Q: The target is the HTH cro/C1-type domain-containing protein from Eubacteriales, with this sequence: MDFFDNEQVGKRLRHLRCIMDISVSEMADSLGVTTGHFRKWERGDHAISLVGLDMLHRLYGMDLNYLITGKVREQDFANALFEMSPEEFFFMMRQILENCEEIYRERKEQKIVEKEEETM
The starting minibinder has this sequence: SFLNLFYIFAALVGNSPELDEKFDKLIDVIDAAGDDDDDDEDDDEKDKKLAKAMSDLFSEALKTYERLMKQR

Modelled complex:
Amino acid sequence: MDFFDNEQVGKRLRHLRCIMDISVSEMADSLGVTTGHFRKWERGDHAISLVGLDMLHRLYGMDLNYLITGKVREQDFANALFEMSPEEFFFMMRQILENCEEIYRERKEQKIVEKEEETM
Amino acid sequence: SFLNLFYIFAALVGNSPELDEKFDKLIDVIDAAGDDDDDDEDDDEKDKKLAKAMSDLFSEALKTYERLMKQR
Repeated sequence: MDFFDNEQVGKRLRHLRCIMDISVSEMADSLGVTTGHFRKWERGDHAISLVGLDMLHRLYGMDLNYLITGKVREQDFANALFEMSPEEFFFMMRQILENCEEIYRERKEQKIVEKEEETM
Repeated sequence: SFLNLFYIFAALVGNSPELDEKFDKLIDVIDAAGDDDDDDEDDDEKDKKLAKAMSDLFSEALKTYERLMKQR
């Protein structure tokens, strides 16, 4: 049984930040910490502070049950998974993958814009 | 909402370490998209890495889903 694991908490924080398409610098700035300190949270080198967890919940709507334990609330999402039809499964996977592809393309596009601005 | 769908997906991920690994790898590919490393890898090769990571995630998710539905 896995009660608490800083590396797993940090990994889930990174997953949530990435699927929300928020940079380390933007999220660190919002929380009032340095990027170096925030990266320590994502690597699991430091535990996320209680203030940090409160702000992640309030500012970004992160589910602290998922973030801390890796388990979603059983009544809401586990039941939805258990009762999921094949059509709902494919819809979910389509949405997850399209979101990831969109973020990927946006990061490539952002890099091109930044490169063009540097040459002006 | 998309976050609700993500949390249902996260519940699926919690049923398979292999699926968790595939998702983490997809995130790595997305993070690397903004890398301005000047190695031999071009945009077409980066796009192929994305496609493979997405395909691997889907395949593992389907295996996990099918396993859970047999136990239902």
Nothing here is measured in a lab: the structures are modelled, and each effect is called from a structure prediction model's score for the interface. Take D31→E on helix 2 together with K46→L on helix 3. If both were adopted, would the mutant be worth keeping for binding purposes?

A: Yes, predicted binding improves, and this mutant becomes the best design so far. The binder's D31 forms salt bridges with target R14 and R107. E31 keeps both and adds target R17, although it also sits near target E42, a like charge. K46 meets target Y104 through a backbone hydrogen bond, whereas L46 packs its side chain on that ring. The longer acid may reach more of the target's basic patch, but the two substitutions arrive together, so neither can claim the gain.

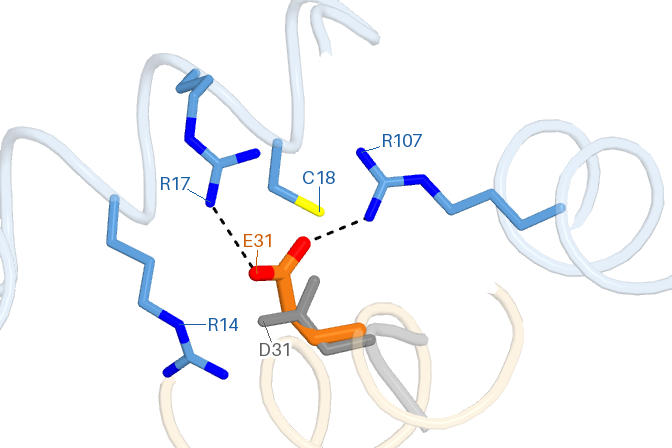
Close-up of D31→E, with the old side chain in gray, the new one in orange and target residues R14, R17, C18 and R107 in blue. Dashes in these pictures mark polar contacts in a single prediction; the text goes by what most predictions agree on, which may be fewer bonds.

Q: Next, F6→L on helix 1 and L26→R on helix 2. Is this pair likely to strengthen binding?

A: No, it probably weakens it, and by a large margin; the best design so far stays as it was. F6 packs on target L16, I19, Y66 and I96, and L26 packs on target C100. With both replaced, the model no longer places the binder reliably, so there are no new contacts to interpret. A plausible reason is that a smaller side chain at 6 and a charged one at 26 both suit nonpolar surroundings less well. Which matters more is unknown.

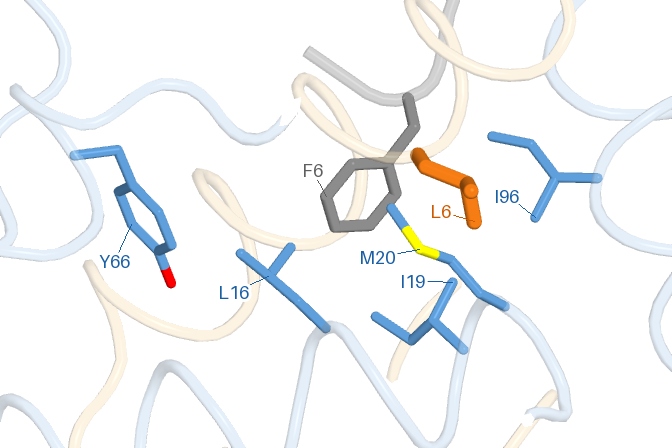
Close-up of F6→L with target residues L16, I19, M20, Y66 and I96.

Q: Now L3→P on helix 1 with D20→H on helix 2. Is this mutant a poorer binder of the target than the best design so far?

A: Yes, a poorer binder by prediction, so it is not carried forward. L3 only grazes target L16, I19, Y60 and G61, and P3 has no lasting contact at all. D20 forms a salt bridge with target K11, and H20 loses it, probably because histidine lacks aspartate's full negative charge. Nearby, F2 also gives up its packing on target I19, I96 and N99. The loss belongs to the pair.

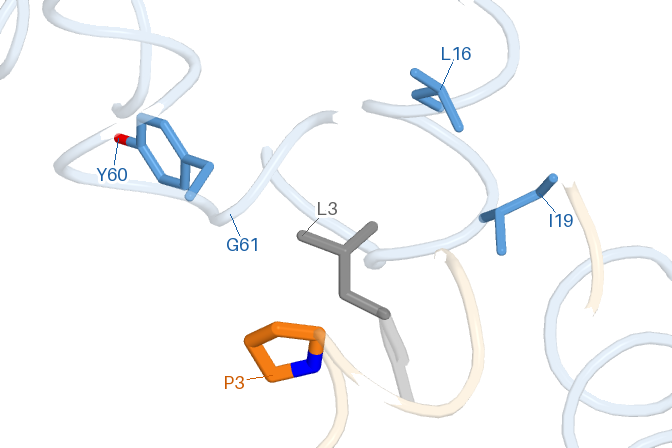
Close-up of L3→P with target residues L16, I19, Y60 and G61.

Q: Consider F2→L and A11→L, both on helix 1. Should I expect them to boost binding?

A: No, expect a decline; the best design so far is unchanged. F2 packs on target I19, I96 and N99, while L2 packs only on Q95. L11 does gain packing on target V72 and F77, where A11 has only light contact with V72 and L81. Leucine is smaller than phenylalanine and not aromatic, which may be why position 2 covers less of the target. The added contacts at 11 do not make up the difference in the prediction.

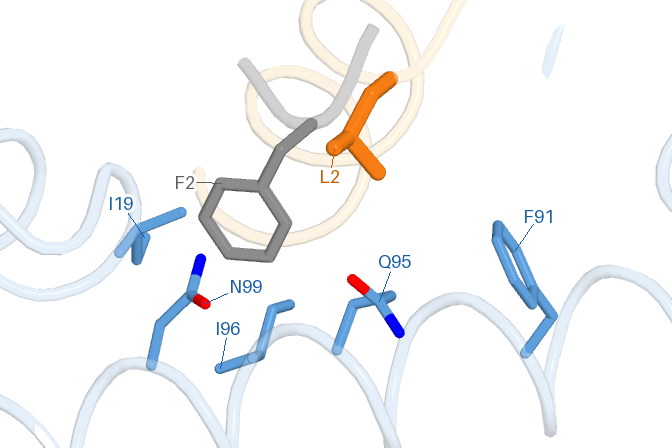
Close-up of F2→L with target residues I19, F91, Q95, I96 and N99.

Q: What about A11→R on helix 1 with L50→F on helix 3? After these substitutions, how well does the binder bind?

A: Probably better than before, and this mutant becomes the best design so far. R11 packs on target V72, which A11 only brushes. L50 packs on target Y104, and F50 touches C100 and E101 as well. The larger side chains probably cover more surface. There is a cost, since N4, Y7 and I8 lose their packing on target F77, and the pair doesn't show which substitution helps.

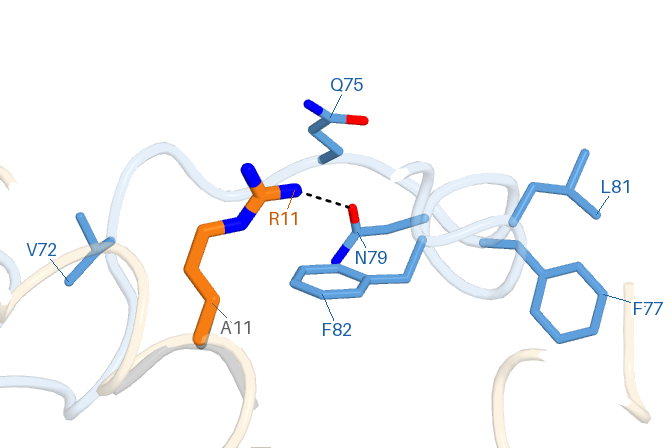
Close-up of A11→R with target residues V72, Q75, F77, N79, L81 and F82.

Q: Suppose R11→A restores the alanine on helix 1, while D24→E lengthens an acid on helix 2. For binding to the target, is this an upgrade or a downgrade?

A: A downgrade, and a large one in the prediction, so R11 and D24 both stay. A11 goes back to grazing target V72 and L81. E24 shows the same contacts as D24: packing on target K11 and H15, a salt bridge with R14 and a hydrogen bond to H15. The visible loss is therefore around position 11, where alanine is probably too small to cover V72. Matching contacts do not prove E24 harmless, though.

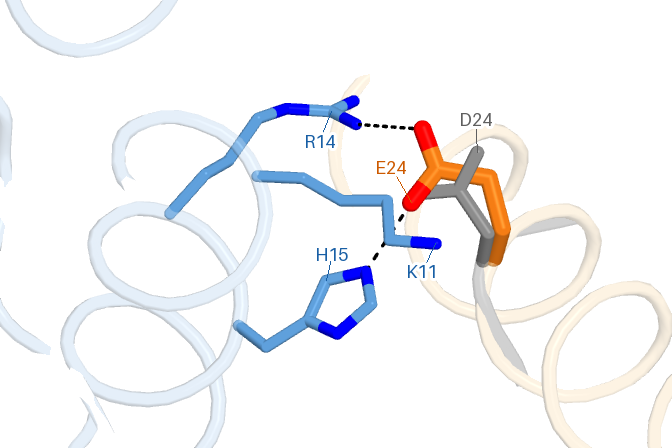
Close-up of D24→E with target residues K11, R14 and H15.

Q: Y7→T and R11→F both fall on helix 1. If they were adopted, would the mutant be worth keeping for binding purposes?

A: No, predicted binding declines sharply, and the best design so far stands. Y7 packs on target L16, D63, Y66 and V72, and its side chain hydrogen-bonds to the backbone of D63. T7 keeps only V72. F11 packs on target L81 rather than V72. Threonine has no aromatic ring and is much smaller, which probably leaves this part of the target poorly covered, though F11 may share the blame.

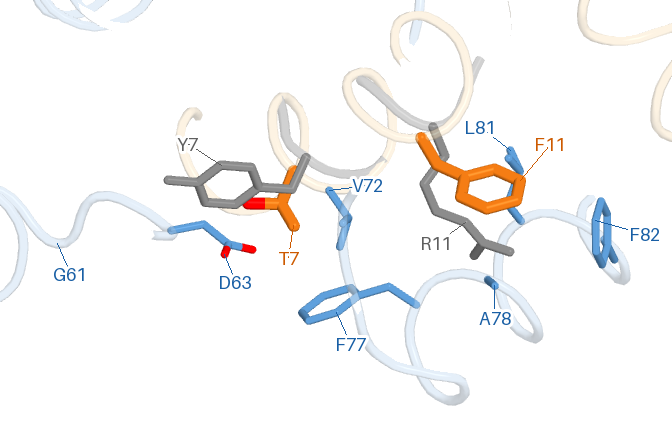
Close-up of R11→F and Y7→T with target residues G61, D63, V72, F77, A78, L81 and F82.

Q: On helix 3, L46→S and L57→W. Are they likely to strengthen binding?

A: No, together they probably weaken it greatly, and neither is carried forward. L46 packs on target Y104 and has a backbone hydrogen bond to it. S46 keeps that bond and adds one from its side chain, but loses the packing. L57 barely meets target M93 and L97, while W57 packs on I96 and L97. Meanwhile F2 loses its packing on target I19, I96 and N99. Perhaps the bulk of tryptophan disturbs this crowded nonpolar area.

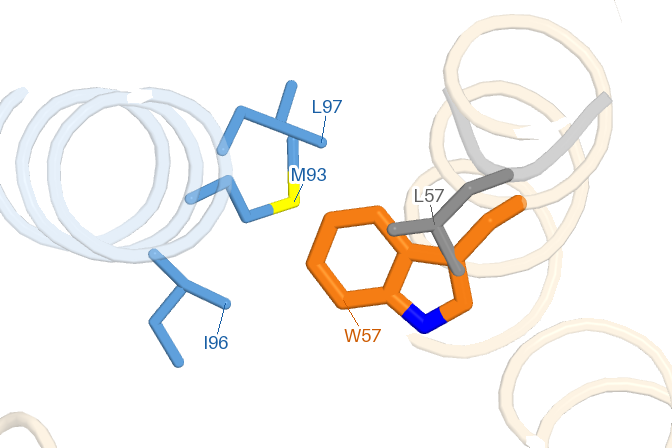
Close-up of L57→W with target residues M93, I96 and L97.

Q: Try A10→S on helix 1 and V29→T on helix 2. Is this mutant a poorer binder of the target than the best design so far?

A: Yes, a poorer binder by prediction, so A10 and V29 remain. Yet S10 packs on target Y66 just as A10 does, and T29 touches Y104 as lightly as V29. Elsewhere, N4, Y7 and I8 gain packing on target F77, while L68 and M69 lose theirs on F82. These contacts don't clearly explain the decline.

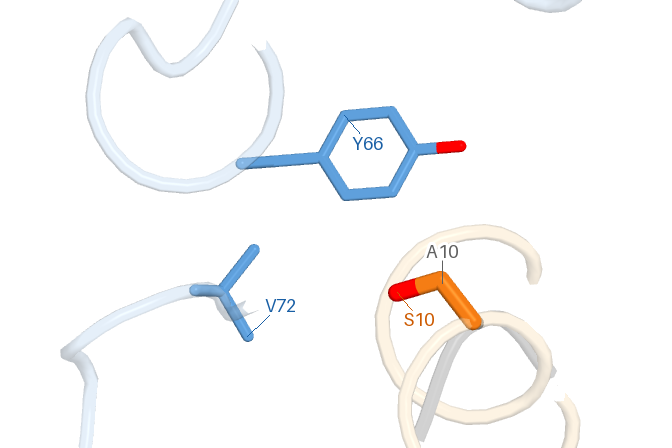
Close-up of A10→S with target residues Y66 and V72.

Q: Now F2→W on helix 1 and F58→R on helix 3. Should I expect a boost in binding?

A: No, expect a decline; the best design so far is kept. W2 still packs on target I96 and N99, and exchanges packing on I19 for a side-chain hydrogen bond to that residue's backbone. F58 packs on target F90, M93 and L97, but R58 keeps only L97. A charged side chain probably fits this nonpolar patch badly, though the test doesn't separate it from the tryptophan.

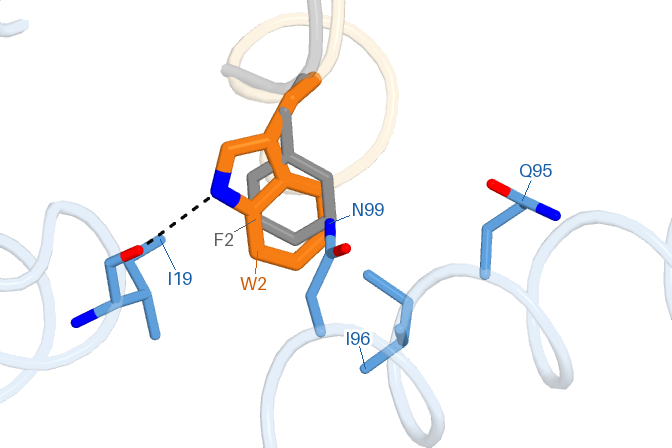
Close-up of F2→W with target residues I19, Q95, I96 and N99.

Q: What of Y7→H on helix 1 with F58→L on helix 3? After these substitutions, how well does the binder bind?

A: Probably much less well than before, so neither is adopted. H7 keeps the hydrogen bond to the backbone of target D63 and packs on M62, D63 and Y66, but loses L16 and V72. L58 keeps target M93 and L97 and loses F90. Both replacements are smaller, which probably costs nonpolar coverage at two places at once.

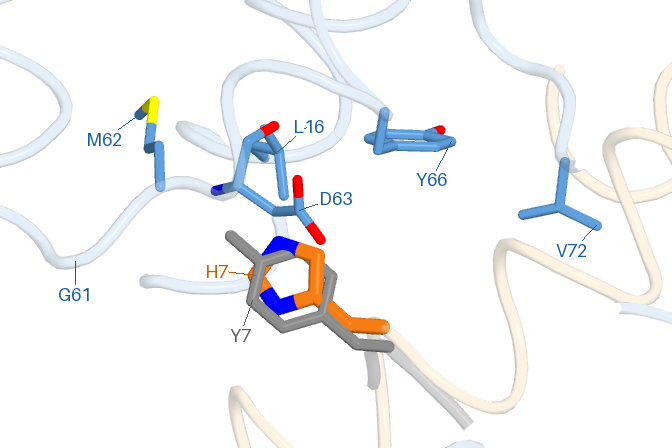
Close-up of Y7→H with target residues L16, G61, M62, D63, Y66 and V72.

Q: Two methionines on helix 3 become valines: M54→V and M69→V. For binding to the target, is that an upgrade or a downgrade?

A: Neither; it is a sideways move in the prediction, and the best design so far keeps its methionines. V54 packs on target L97 as M54 does. M69 packs on target F82, and V69 has no steady contact there. The shorter side chain may simply not reach, and that contact seems to matter little.

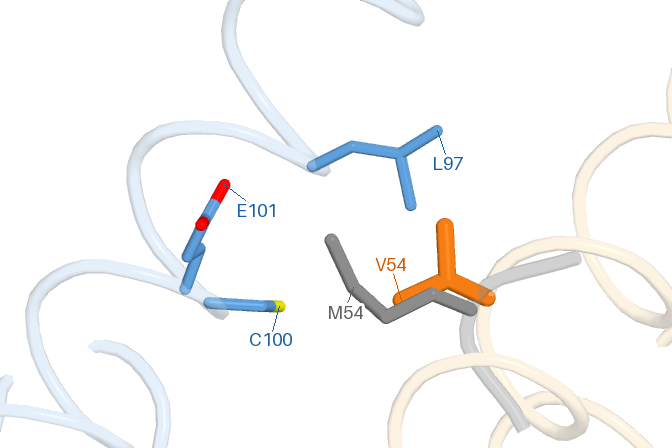
Close-up of M54→V with target residues L97, C100 and E101.

Q: Take D28→N on helix 2 and L46→A on helix 3. If adopted, would they be worth keeping for binding purposes?

A: Not especially; predicted binding barely changes, and the best design so far is retained. D28 has a salt bridge with target R14, and N28 replaces it with a hydrogen bond. A46 keeps the backbone hydrogen bond to target Y104 but loses the leucine's packing. Asparagine is uncharged but still polar, which may be enough beside R14 when other acids are close by.

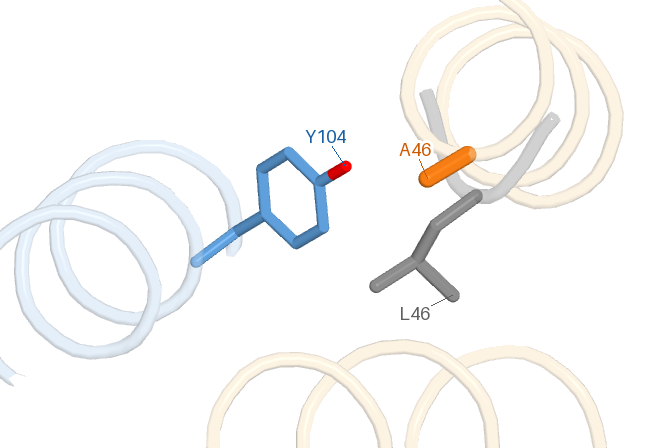
Close-up of L46→A with target residue Y104.

Q: Y7→A on helix 1 comes with L68→I on helix 3. Is this pair likely to strengthen binding?

A: No, it probably weakens it by a large margin, and Y7 and L68 stay. A7 has no steady contact with the target, so the packing on L16, D63, Y66 and V72 disappears along with the hydrogen bond to D63's backbone. I68 packs on target L81 instead of F82. Alanine is probably too small to fill tyrosine's place, and F6 also loses its packing on target Y66.

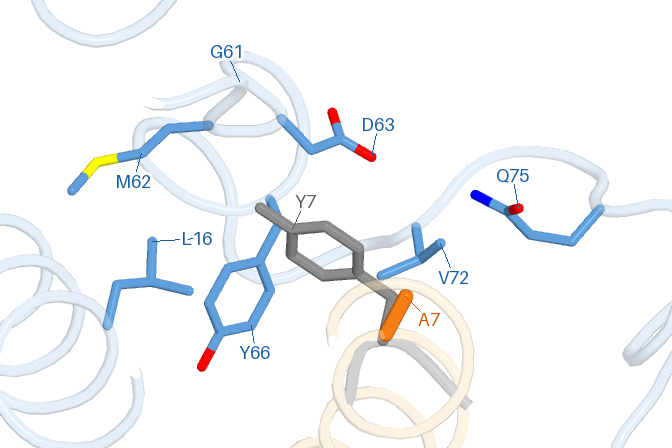
Close-up of Y7→A with target residues L16, G61, M62, D63, Y66, V72 and Q75.

Q: Combine Y7→H on helix 1 with E31→K on helix 2. Is this mutant a poorer binder of the target than the best design so far?

A: Yes, a much poorer binder by prediction, so it is set aside. H7 now packs on target G61 and hydrogen-bonds to its backbone, leaving tyrosine's former partners. E31 has salt bridges with target R14, R17 and R107; K31 has none and sits near R14 with the same charge. Repulsion there is a likely contributor, but the change at 7 is mixed in with it.

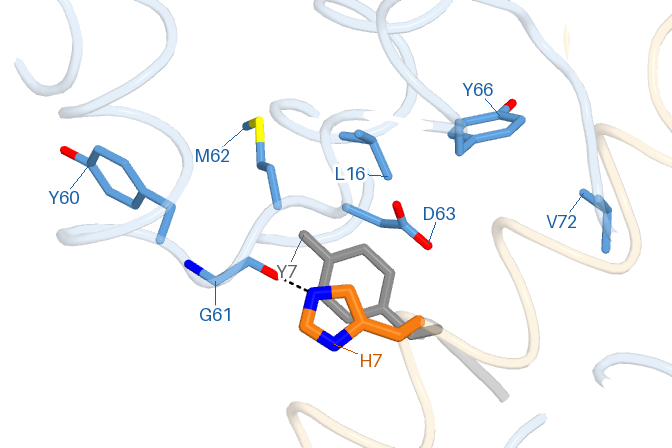
Close-up of Y7→H with target residues L16, Y60, G61, M62, D63, Y66 and V72.

Q: Finally, I8→S on helix 1 and D20→F on helix 2. Should I expect these to boost binding?

A: Yes, a boost is likely, and this mutant becomes the best design so far. I8 packs on target M92, and S8 only skims M84 and M92. D20 has a salt bridge with target K11, while F20 packs on Q8, K11 and H15. D24 picks up a salt bridge with K11, so that charge is still answered. The larger aromatic side chain probably covers more surface, though the pair is not separated.

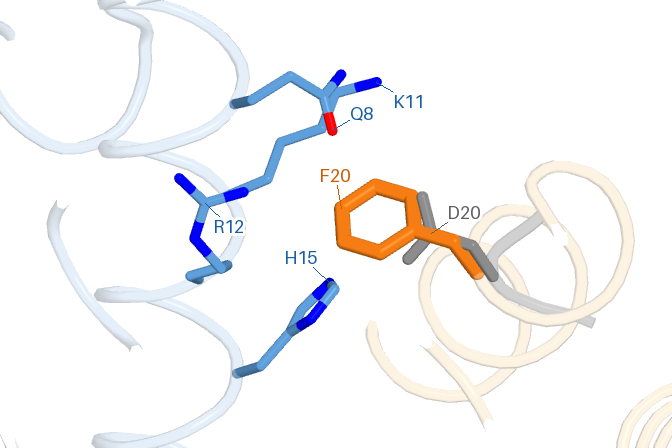
Close-up of D20→F with target residues Q8, K11, R12 and H15.

Q: Which design is the overall best, and how does it compare with the start?

A: It is this last mutant, carrying I8→S, A11→R, D20→F, D31→E, K46→L and L50→F, and it is predicted to be far better than the start. Its sequence is: SFLNLFYSFARLVGNSPELFEKFDKLIDVIEAAGDDDDDDEDDDELDKKFAKAMSDLFSEALKTYERLMKQR

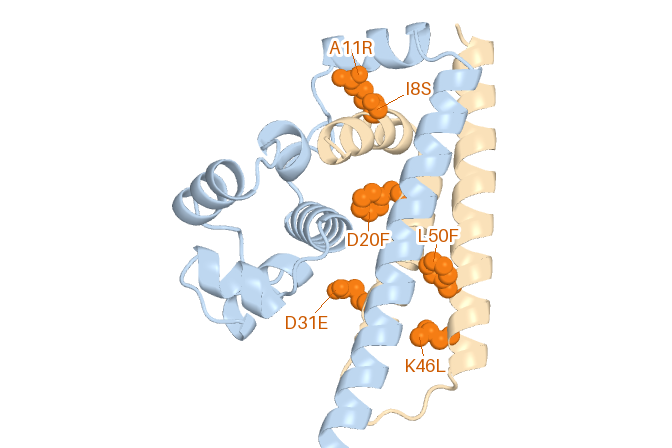
The whole final complex, with the target in pale blue, the binder in pale orange and the side chains that differ from the start as orange spheres.

Q: So what does this target want from a binder?

A: The predictions favor a nonpolar, largely aromatic helix 1. Y7 is the clearest case: threonine, alanine and histidine all come with large predicted losses, though always beside another substitution. F2 and F6 also look best left as phenylalanine, with the same caveat. On helix 3, F58 suits the patch formed by target F90, M93 and L97, and F50 suits the area around Y104. Helix 2 needs acids facing target K11, R14, R17 and R107. E31 fits that role and lysine there looks unwise, while position 28 appears to tolerate asparagine. At position 20, phenylalanine appears in a gain and histidine in a loss. Position 11 favors arginine over alanine, leucine or phenylalanine, but never in isolation. Positions 46, 54 and 69 seem more forgiving, although serine at 46 appears in a poor pair. Avoid shrinking the aromatic anchors, placing charge against nonpolar patches, or setting positive charge beside the target's arginines.